# A nanobody against an archaeal OB domain

The target was an OB domain-containing protein from a Candidatus Aenigmatarchaeota archaeon, possibly one domain of a longer chain.

Target sequence: MAGFKTEPSVWRRVSEINPNLDTRVRILGKIIDPQEGFFVMDDGSGNITVSYSDESPKPEELKQGLLVRVIGFVIPSEPIELQAEIIHDMSKLNTKYLDILRS

Its site combined the N-terminal tail, a strand surface bearing Phe73 and Ile75, and loops carrying Asn20, Glu55 and Pro76. The binder was a nanobody of 121 residues, numbered sequentially along the chain.

Starting nanobody: QVQLVESGGGLVQAGGSLRLSCAASGFTGRILAMAWYRQAPGKEREWVAAIIPKGIDKRYADSVKGRFTISRDNAKNTVYLQMNSLKPEDTAVYYCNVIIRLYSGNMEEYWGQGTQVTVSA

Folding the sequences together gives this model.
Amino acid sequence: MAGFKTEPSVWRRVSEINPNLDTRVRILGKIIDPQEGFFVMDDGSGNITVSYSDESPKPEELKQGLLVRVIGFVIPSEPIELQAEIIHDMSKLNTKYLDILRS
Amino acid sequence: QVQLVESGGGLVQAGGSLRLSCAASGFTGRILAMAWYRQAPGKEREWVAAIIPKGIDKRYADSVKGRFTISRDNAKNTVYLQMNSLKPEDTAVYYCNVIIRLYSGNMEEYWGQGTQVTVSA
Repeated sequence: MAGFKTEPSVWRRVSEINPNLDTRVRILGKIIDPQEGFFVMDDGSGNITVSYSDESPKPEELKQGLLVRVIGFVIPSEPIELQAEIIHDMSKLNTKYLDILRS
Repeated sequence: QVQLVESGGGLVQAGGSLRLSCAASGFTGRILAMAWYRQAPGKEREWVAAIIPKGIDKRYADSVKGRFTISRDNAKNTVYLQMNSLKPEDTAVYYCNVIIRLYSGNMEEYWGQGTQVTVSA
């Protein structure tokens, strides 16, 4: 009965997320407000709230300033939020990886 | 195998009401988020309403605020869209979208096949 399968995630800047069309995204940015069960991150284009659960693969410590890549599902709301599928610690990312991730 | 069964569409006169349903089955896990989208012929798909887990955070597109209500029955794994005061511009195929956390730990997203809503002047 389902019409089609889950689509691959797409790279976005926070400002580029279109809640009508984007459902699964990848965002790279720094944590600026860590909280229990969610954090706000900033990627230079904007801020976005990212919710997560114990089931989401994630770094042991989600602290302010940590560079992370979040793969997650867009919650079309005002403001837009993400439900994290996976949170990767990118603090060991070198300049080469940053160039690859940027358009 | 996950299945989404959408129902409740049809032909209705302007000012009328319809209630859409989307029942999710065939999985072992829980629904994390549910949303309704719509697409009219020749138009870009647009978000209509969303509900996140816990059922306390409901959001609506400006064009439907005050007329549409999203709700969820966790026991039946079903999301509803109550559509009141329908207008011809609401004519579209309505799609259910669900995000599921499987007991395996994986998150997966599913789309329904769509249900037609036609609002006559």

All structures and binding outcomes here were computed, and none was measured. Each trial changed the nanobody and was compared with the parent sequence, the best design up to that point.

## The acidic loop and the central strands

Trial 1 put asparagine in place of Arg30 and aspartate in place of Ile52. The CDR1 arginine had formed a salt bridge with target Glu55, while the CDR2 isoleucine grazed target Ile75. Predicted affinity fell sharply relative to the parent sequence. No reliable pose emerged, perhaps because an ion pair was lost and a charge introduced beside a nonpolar side chain.

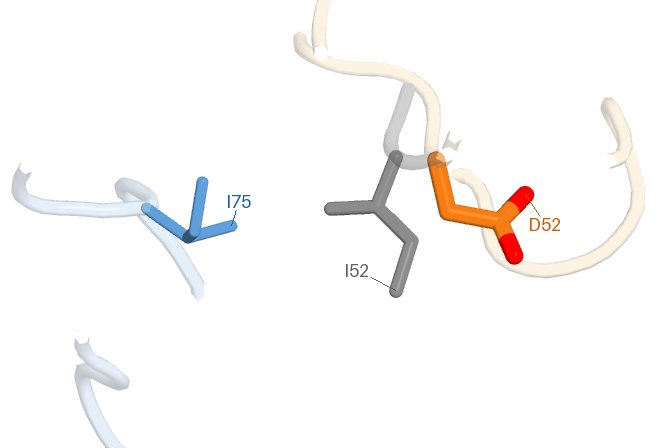
Aspartate in place of Ile52 near target Ile75, overlaid on the parent pose, with the old side chain gray, the new one orange and target residues blue. Each close-up shows one of several predicted models, with close polar atoms joined by dashes; the description keeps to bonds found in a majority of the models.

Trial 2 placed threonine at Ile99, tyrosine at Arg101 and leucine at Glu108, all in CDR3. Ile99 had rested on target Phe73, Arg101 had paired with target Glu55 and hydrogen-bonded to target Ser56, and Glu108 had brushed target Thr6. Modelled binding deteriorated badly. The complex could not be placed with confidence, and removing a positive charge from the acidic loop was one plausible cause.

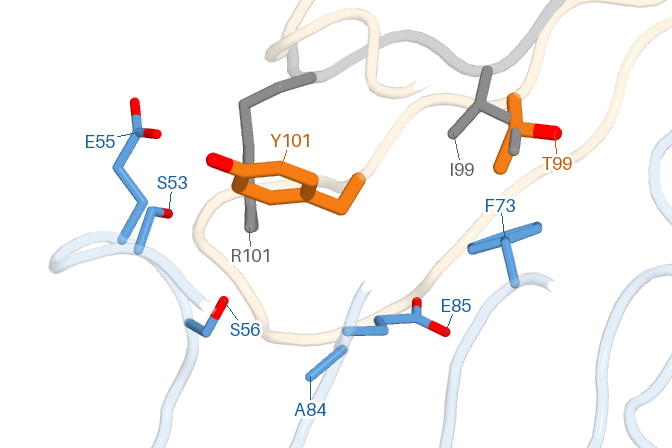
Tyrosine at 101 and threonine at 99 on the parent pose, with target Glu55, Ser56 and Phe73.

Trial 3 tested lysine in place of Arg101, the partner of target Glu55 and Ser56, and tyrosine in place of Glu108, near target Thr6. Together they pushed expected binding far downward, leaving no dependable pose. Lysine keeps the charge but lacks arginine's broad array of hydrogen-bond donors, which may have mattered, although the tyrosine could equally have been responsible.

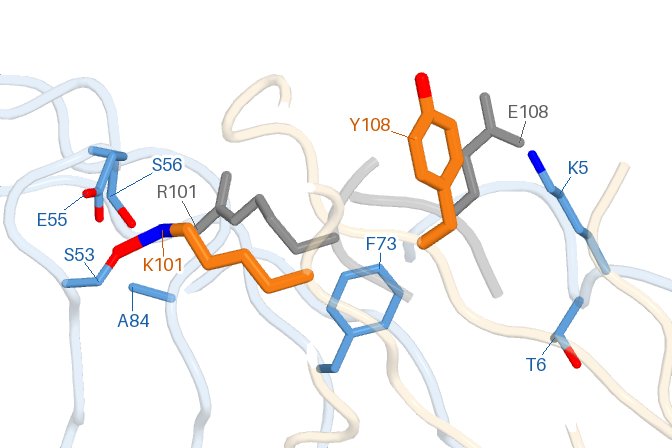
Lysine at 101 and tyrosine at 108, with target Thr6, Glu55 and Ser56.

## The surface around target Thr23 and Phe73

Trial 4 introduced glycine at Ile52, isoleucine at Arg59 and histidine at Glu109. The first two had lain against target Ile75 and Ser77, respectively. Glu109 had touched target Thr23 and Phe73, hydrogen-bonding to Thr23 and, through its backbone, to target Thr6. The variant's predicted affinity was much lower. With no trustworthy pose, the loss could not be traced to one change.

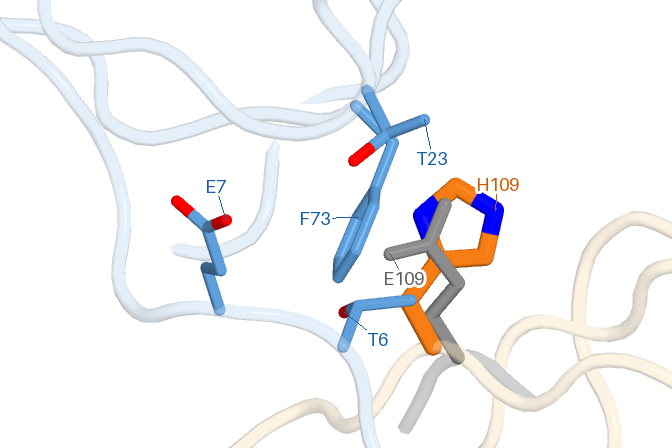
Histidine in place of Glu109, with target Thr6, Thr23 and Phe73.

Trial 5 put leucine in place of Met107, which had lain on target Phe73 and Glu85, and aspartate in place of Glu109, beside target Thr23 and Phe73. Computed binding worsened greatly, and the pose became uncertain. Both changes conserved chemistry but shortened reach, so shape may have counted for more than chemical class.

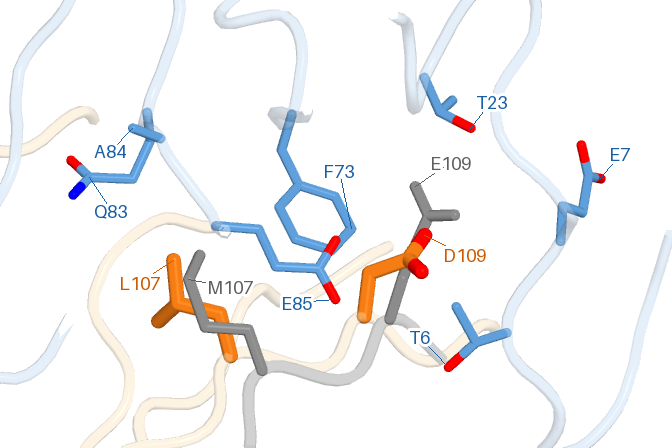
Aspartate at 109 and leucine at 107, with target Thr23, Phe73 and Glu85.

Trial 6 combined aspartate at Glu109 with glycine at Arg30 and phenylalanine at Ile52, whose original side chains had met target Thr23 and Phe73, Glu55, and Ile75, respectively. The changes drove predicted binding steeply down. No convincing complex formed; the missing salt bridge, the shorter acid and the bulky ring were all candidate causes.

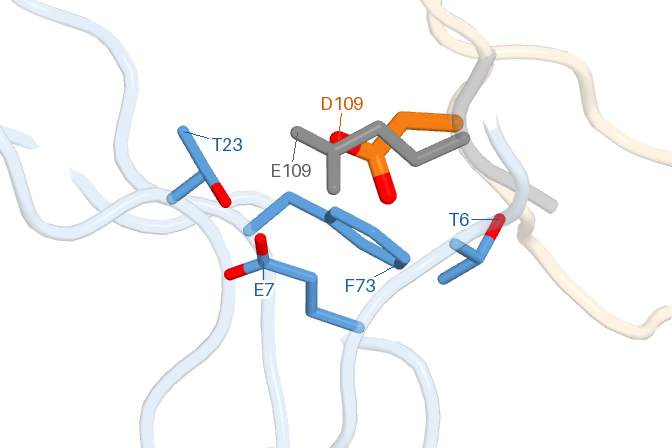
Aspartate in place of Glu109 on the parent pose, with target Thr6, Thr23 and Phe73.

Trial 7 placed phenylalanine at Arg30 and methionine at both Ile99 and Tyr110. Arg30 had paired with target Glu55, Ile99 had met target Phe73, and Tyr110 had skimmed target Thr6. Expected affinity decreased markedly, without a settled pose. Phenylalanine could not replace the ion pair, and flexible methionine may have supported the target's ring less well than a compact, branched residue.

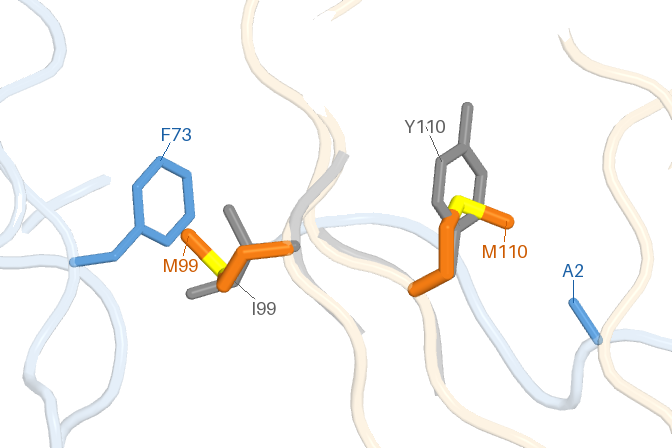
Methionines at 110 and 99 on the parent pose, with target Ala2 and Phe73.

## The rim from target Ser77 to Glu85

Trial 8 put valine in place of Leu32 in CDR1 and histidine in place of Asn106 in CDR3. Neither original residue had held a steady contact with the target. Modelled binding improved greatly, and this variant became the parent sequence.

Val32 now packed against target Gln83, while His106 only grazed target Glu85. Arg30 and Arg101 gained hydrogen bonds to target Ser53, and framework Trp47 reached target Pro19, though framework Glu44 left target Leu21. These scattered effects suggested that the nanobody had settled slightly differently, but neither change could be credited alone.

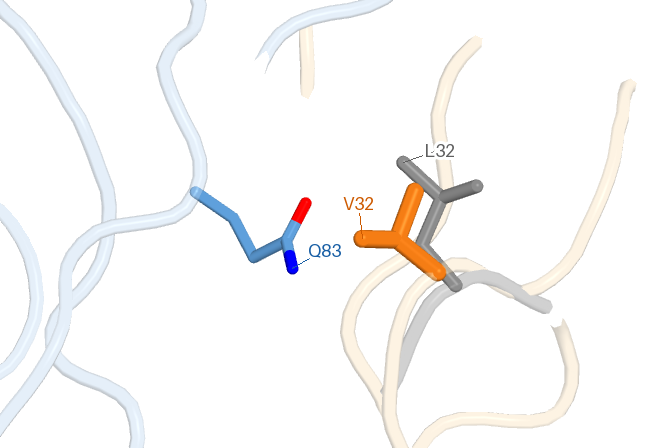
Valine in place of Leu32, with target Gln83.

Trial 9 tested phenylalanine in place of Arg30 and tyrosine in place of Arg59. In the new parent, Arg30 engaged target Ser53 and Glu55, while Arg59 hydrogen-bonded to target Ser77 and formed a salt bridge with target Glu81. The pair sent predicted binding far downward. No reliable pose remained, probably because neutral rings could not complement the two glutamates.

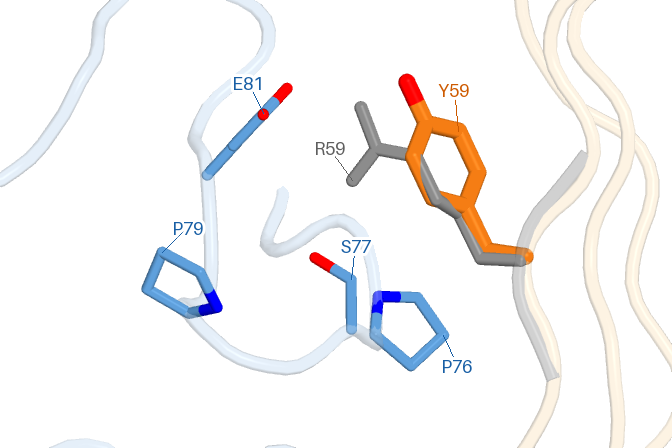
Tyrosine in place of Arg59 on the parent pose, with target Ser77 and Glu81.

Trial 10 introduced glycine at Arg59 and histidine at both Arg101 and Gly105. Arg59 had held target Ser77 and Glu81, and Gly105 had brushed target Glu55 and Glu85. Arg101 had lain along target Glu55, hydrogen-bonding to target Ser53, Ser56 and the Ala84 backbone. Computed affinity dropped heavily, and the pose was unresolved. Histidine, short and mostly neutral, seemed unlikely to sustain that network.

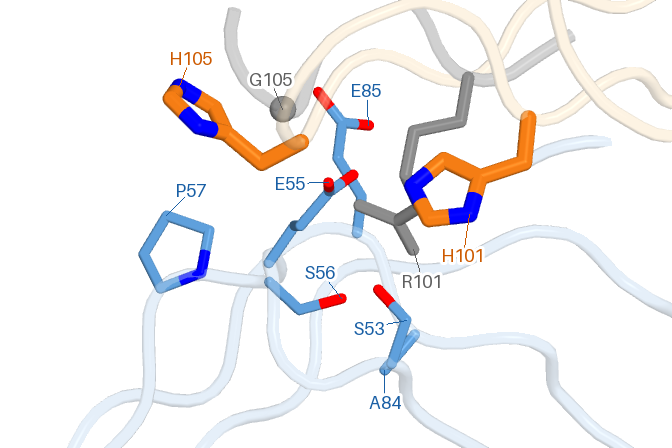
Histidines at 101 and 105, with target Ser53, Glu55, Ser56 and Glu85.

Trial 11 paired histidine at Arg101, the hub of that network, with arginine at Gly105, near target Glu55 and Glu85, and phenylalanine at Met107. The methionine had touched target Phe73 and Glu85, with a backbone hydrogen bond to the latter. Predicted binding deteriorated severely, with no credible pose. A nearby arginine apparently could not offset the other changes, or was itself too large.

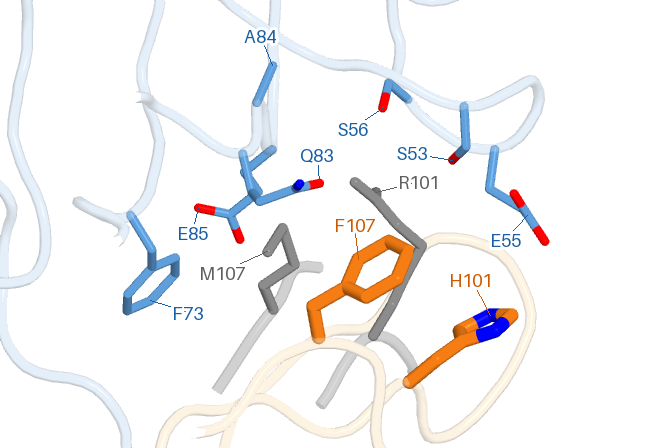
Phenylalanine at 107 and histidine at 101 on the parent pose, with target Glu55, Phe73 and Glu85.

Trial 12 placed lysine at Val32, serine at Arg59, tyrosine at Ile99 and phenylalanine at Tyr110. In that order, the old residues had contacted target Gln83, Ser77 and Glu81, Phe73, and Gly3 and Phe4. The set pushed expected binding far lower. No pose was secure, though crowding at 32 or 99 and the lost salt bridge were reasonable suspects.

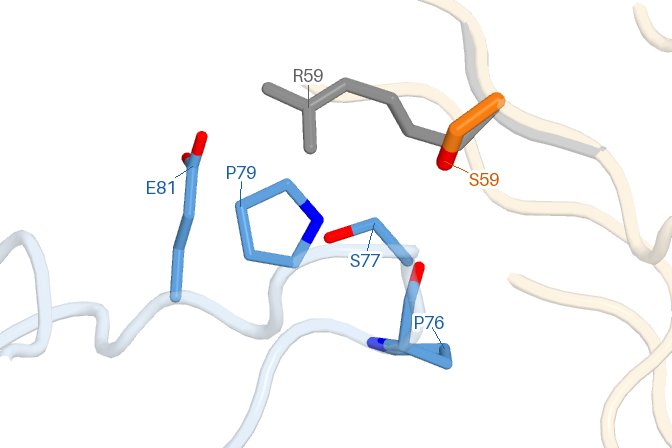
Serine in place of Arg59 on the parent pose, with target Ser77 and Glu81.

Trial 13 put tyrosine at Val32 and Gly105, phenylalanine at Ala50 and serine at Arg101. Val32 had met target Gln83, Ala50 had met target Pro76, and both CDR3 residues had bordered target Glu55. Predicted affinity decreased steeply, again without a dependable pose. The rings may have overfilled spaces suited to small residues, while serine lacked arginine's reach.

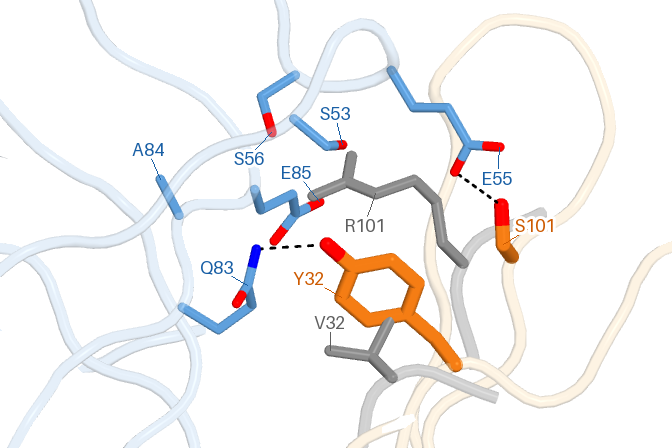
Tyrosine at 32 and serine at 101, with target Glu55, Ser56 and Gln83.

## The nonpolar patch of target Phe73, Ile75 and Pro76

Trial 14 introduced phenylalanine at Ala33, leucine at Ile52, valine at Pro53 and alanine at Glu109. Ala33 had grazed target Ile75 and Ile52 had packed on it. Pro53 had no steady contact, and Glu109 had engaged target Thr23 and Phe73. Modelled binding improved, and all four changes were carried forward.

Phe33 spanned target Phe73, Ile75 and Pro76, Leu52 stayed on target Ile75, and Val53 made no lasting contact. Ala109 gave up the Thr23 hydrogen bond but bonded through its backbone to target Thr6. Both arginine bonds to target Ser53 disappeared. Fuller coverage of the nonpolar patch plausibly outweighed these losses, although no change was isolated.

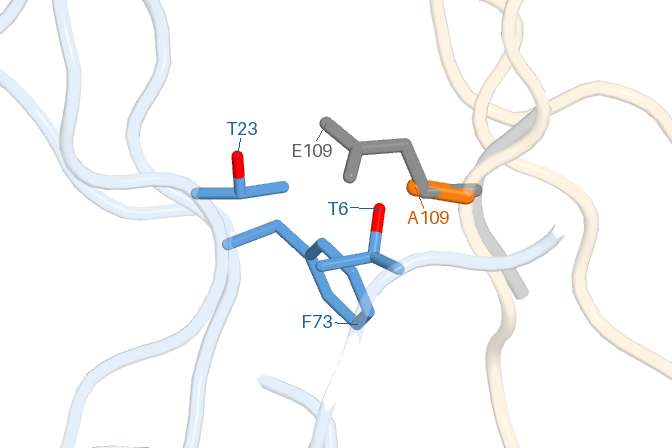
Alanine in place of Glu109, with target Thr6, Thr23 and Phe73.

Trial 15 placed isoleucine at Phe33, which covered that patch, and at Leu52, beside target Ile75. It also put leucine at Met107, against target Phe73 and Glu85. These changes moved computed binding far downward.

Ile33 only skimmed target Ile75 and Gln83, and Val32 lost target Gln83. Ile52 kept its contact, while Leu107 retained methionine's partners and added a backbone hydrogen bond to target Arg24. The missing aromatic ring was therefore the likeliest explanation, though an unproven one.

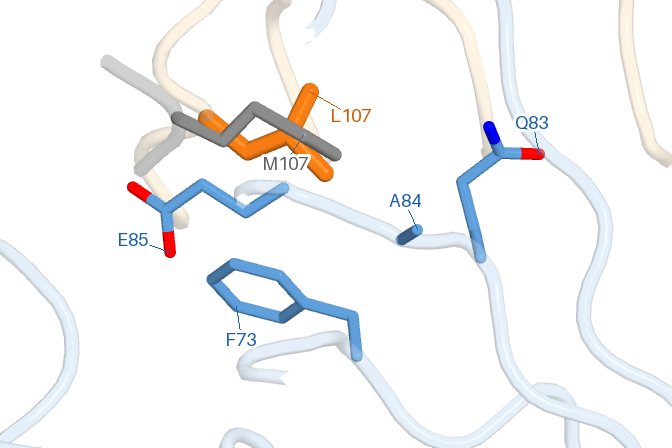
Leucine in place of Met107, with target Phe73 and Glu85.

Trial 16 tested valine at Arg59, alanine at Met107, leucine at Ala109 and arginine at Tyr110. Their predecessors had engaged, respectively, target Ser77 and Glu81, Phe73 and Glu85, Thr6, and Phe4. The variant's predicted affinity was greatly reduced.

Val59 still touched target Ser77 but lost its hydrogen bond and the Glu81 salt bridge, and Ala107 kept only target Phe73. Leu109 added packing on target Phe73, and Arg110 bonded to the target's Phe4 backbone. Framework contacts shifted, and Ala50 left target Pro76. The gains apparently failed to replace the lost polar anchors.

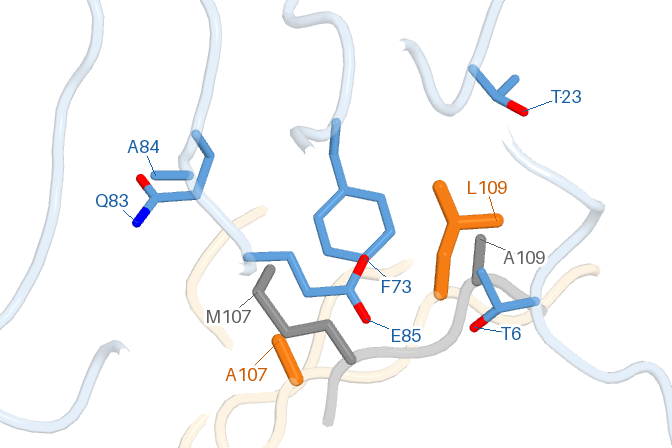
Leucine at 109 and alanine at 107, with target Thr6, Phe73 and Glu85.

Trial 17 put glutamate in place of Met34, glycine in place of Ile56 and valine in place of Ile99. Only Ile99 had steadily touched the target, at Phe73. Expected binding improved, making this the parent sequence.

Val99 remained on target Phe73, while Glu34 and Gly56 made no steady contact. Ala35 gained packing on target Pro76, and Arg59 lost its hydrogen bond to target Ser77. Valine may have allowed closer seating, but the contacts did not clearly explain the gain.

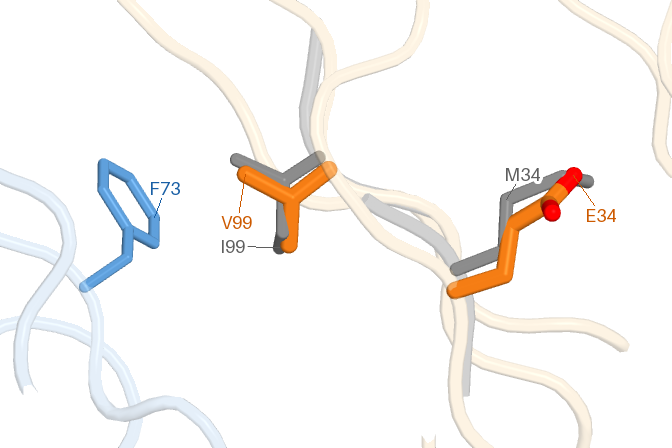
Valine at 99 and glutamate at 34, with target Phe73.

Trial 18 placed threonine at both Gly105, which brushed target Glu85, and Ala109, which by then rested on target Phe73. Predicted binding barely moved, and the parent sequence was kept. Thr105 reached target Pro57, and Thr109 packed on target Thr6 and Phe73. Both positions seemed to tolerate a modest side chain without profiting from it.

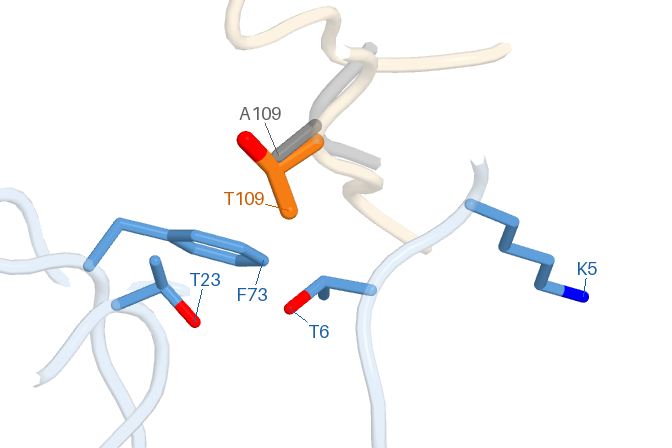
Threonine in place of Ala109, with target Thr6, Thr23 and Phe73.

## The whole interface

The best design came from trial 17 and combined the changes of trials 8, 14 and 17. Its interface was modelled with confidence, and its predicted binding was far better than that of the starting nanobody.

Final nanobody: QVQLVESGGGLVQAGGSLRLSCAASGFTGRIVFEAWYRQAPGKEREWVAAILVKGGDKRYADSVKGRFTISRDNAKNTVYLQMNSLKPEDTAVYYCNVVIRLYSGHMEAYWGQGTQVTVSA

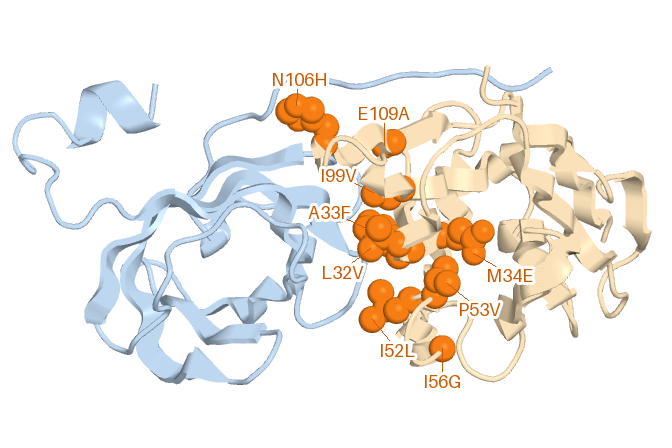
The final complex, with the target pale blue, the binder pale orange and side chains differing from the start as orange spheres.

The predictions favored a closely fitted nonpolar center. On the binder, this meant an aromatic ring at 33, compact valines at 32 and 99, leucine at 52 and methionine at 107, together covering target Phe73, Ile75 and Gln83. Alanines at 35 and 50 lay against target Pro76, and alanine or threonine suited 109. Framework Tyr37, Arg45 and Trp47, never varied, held the target loop around Asn20, while Tyr110 rested on target Phe4.

At the acidic rim, the predictions favored arginines at 30 and 101 facing target Glu55, and at 59 facing target Glu81. Every variant that replaced one of these, or Met107, was predicted to bind far worse, as were those with bulky residues at 32, 50, 99 or 105. Because changes always came in groups, these were patterns to avoid rather than proven effects of single residues.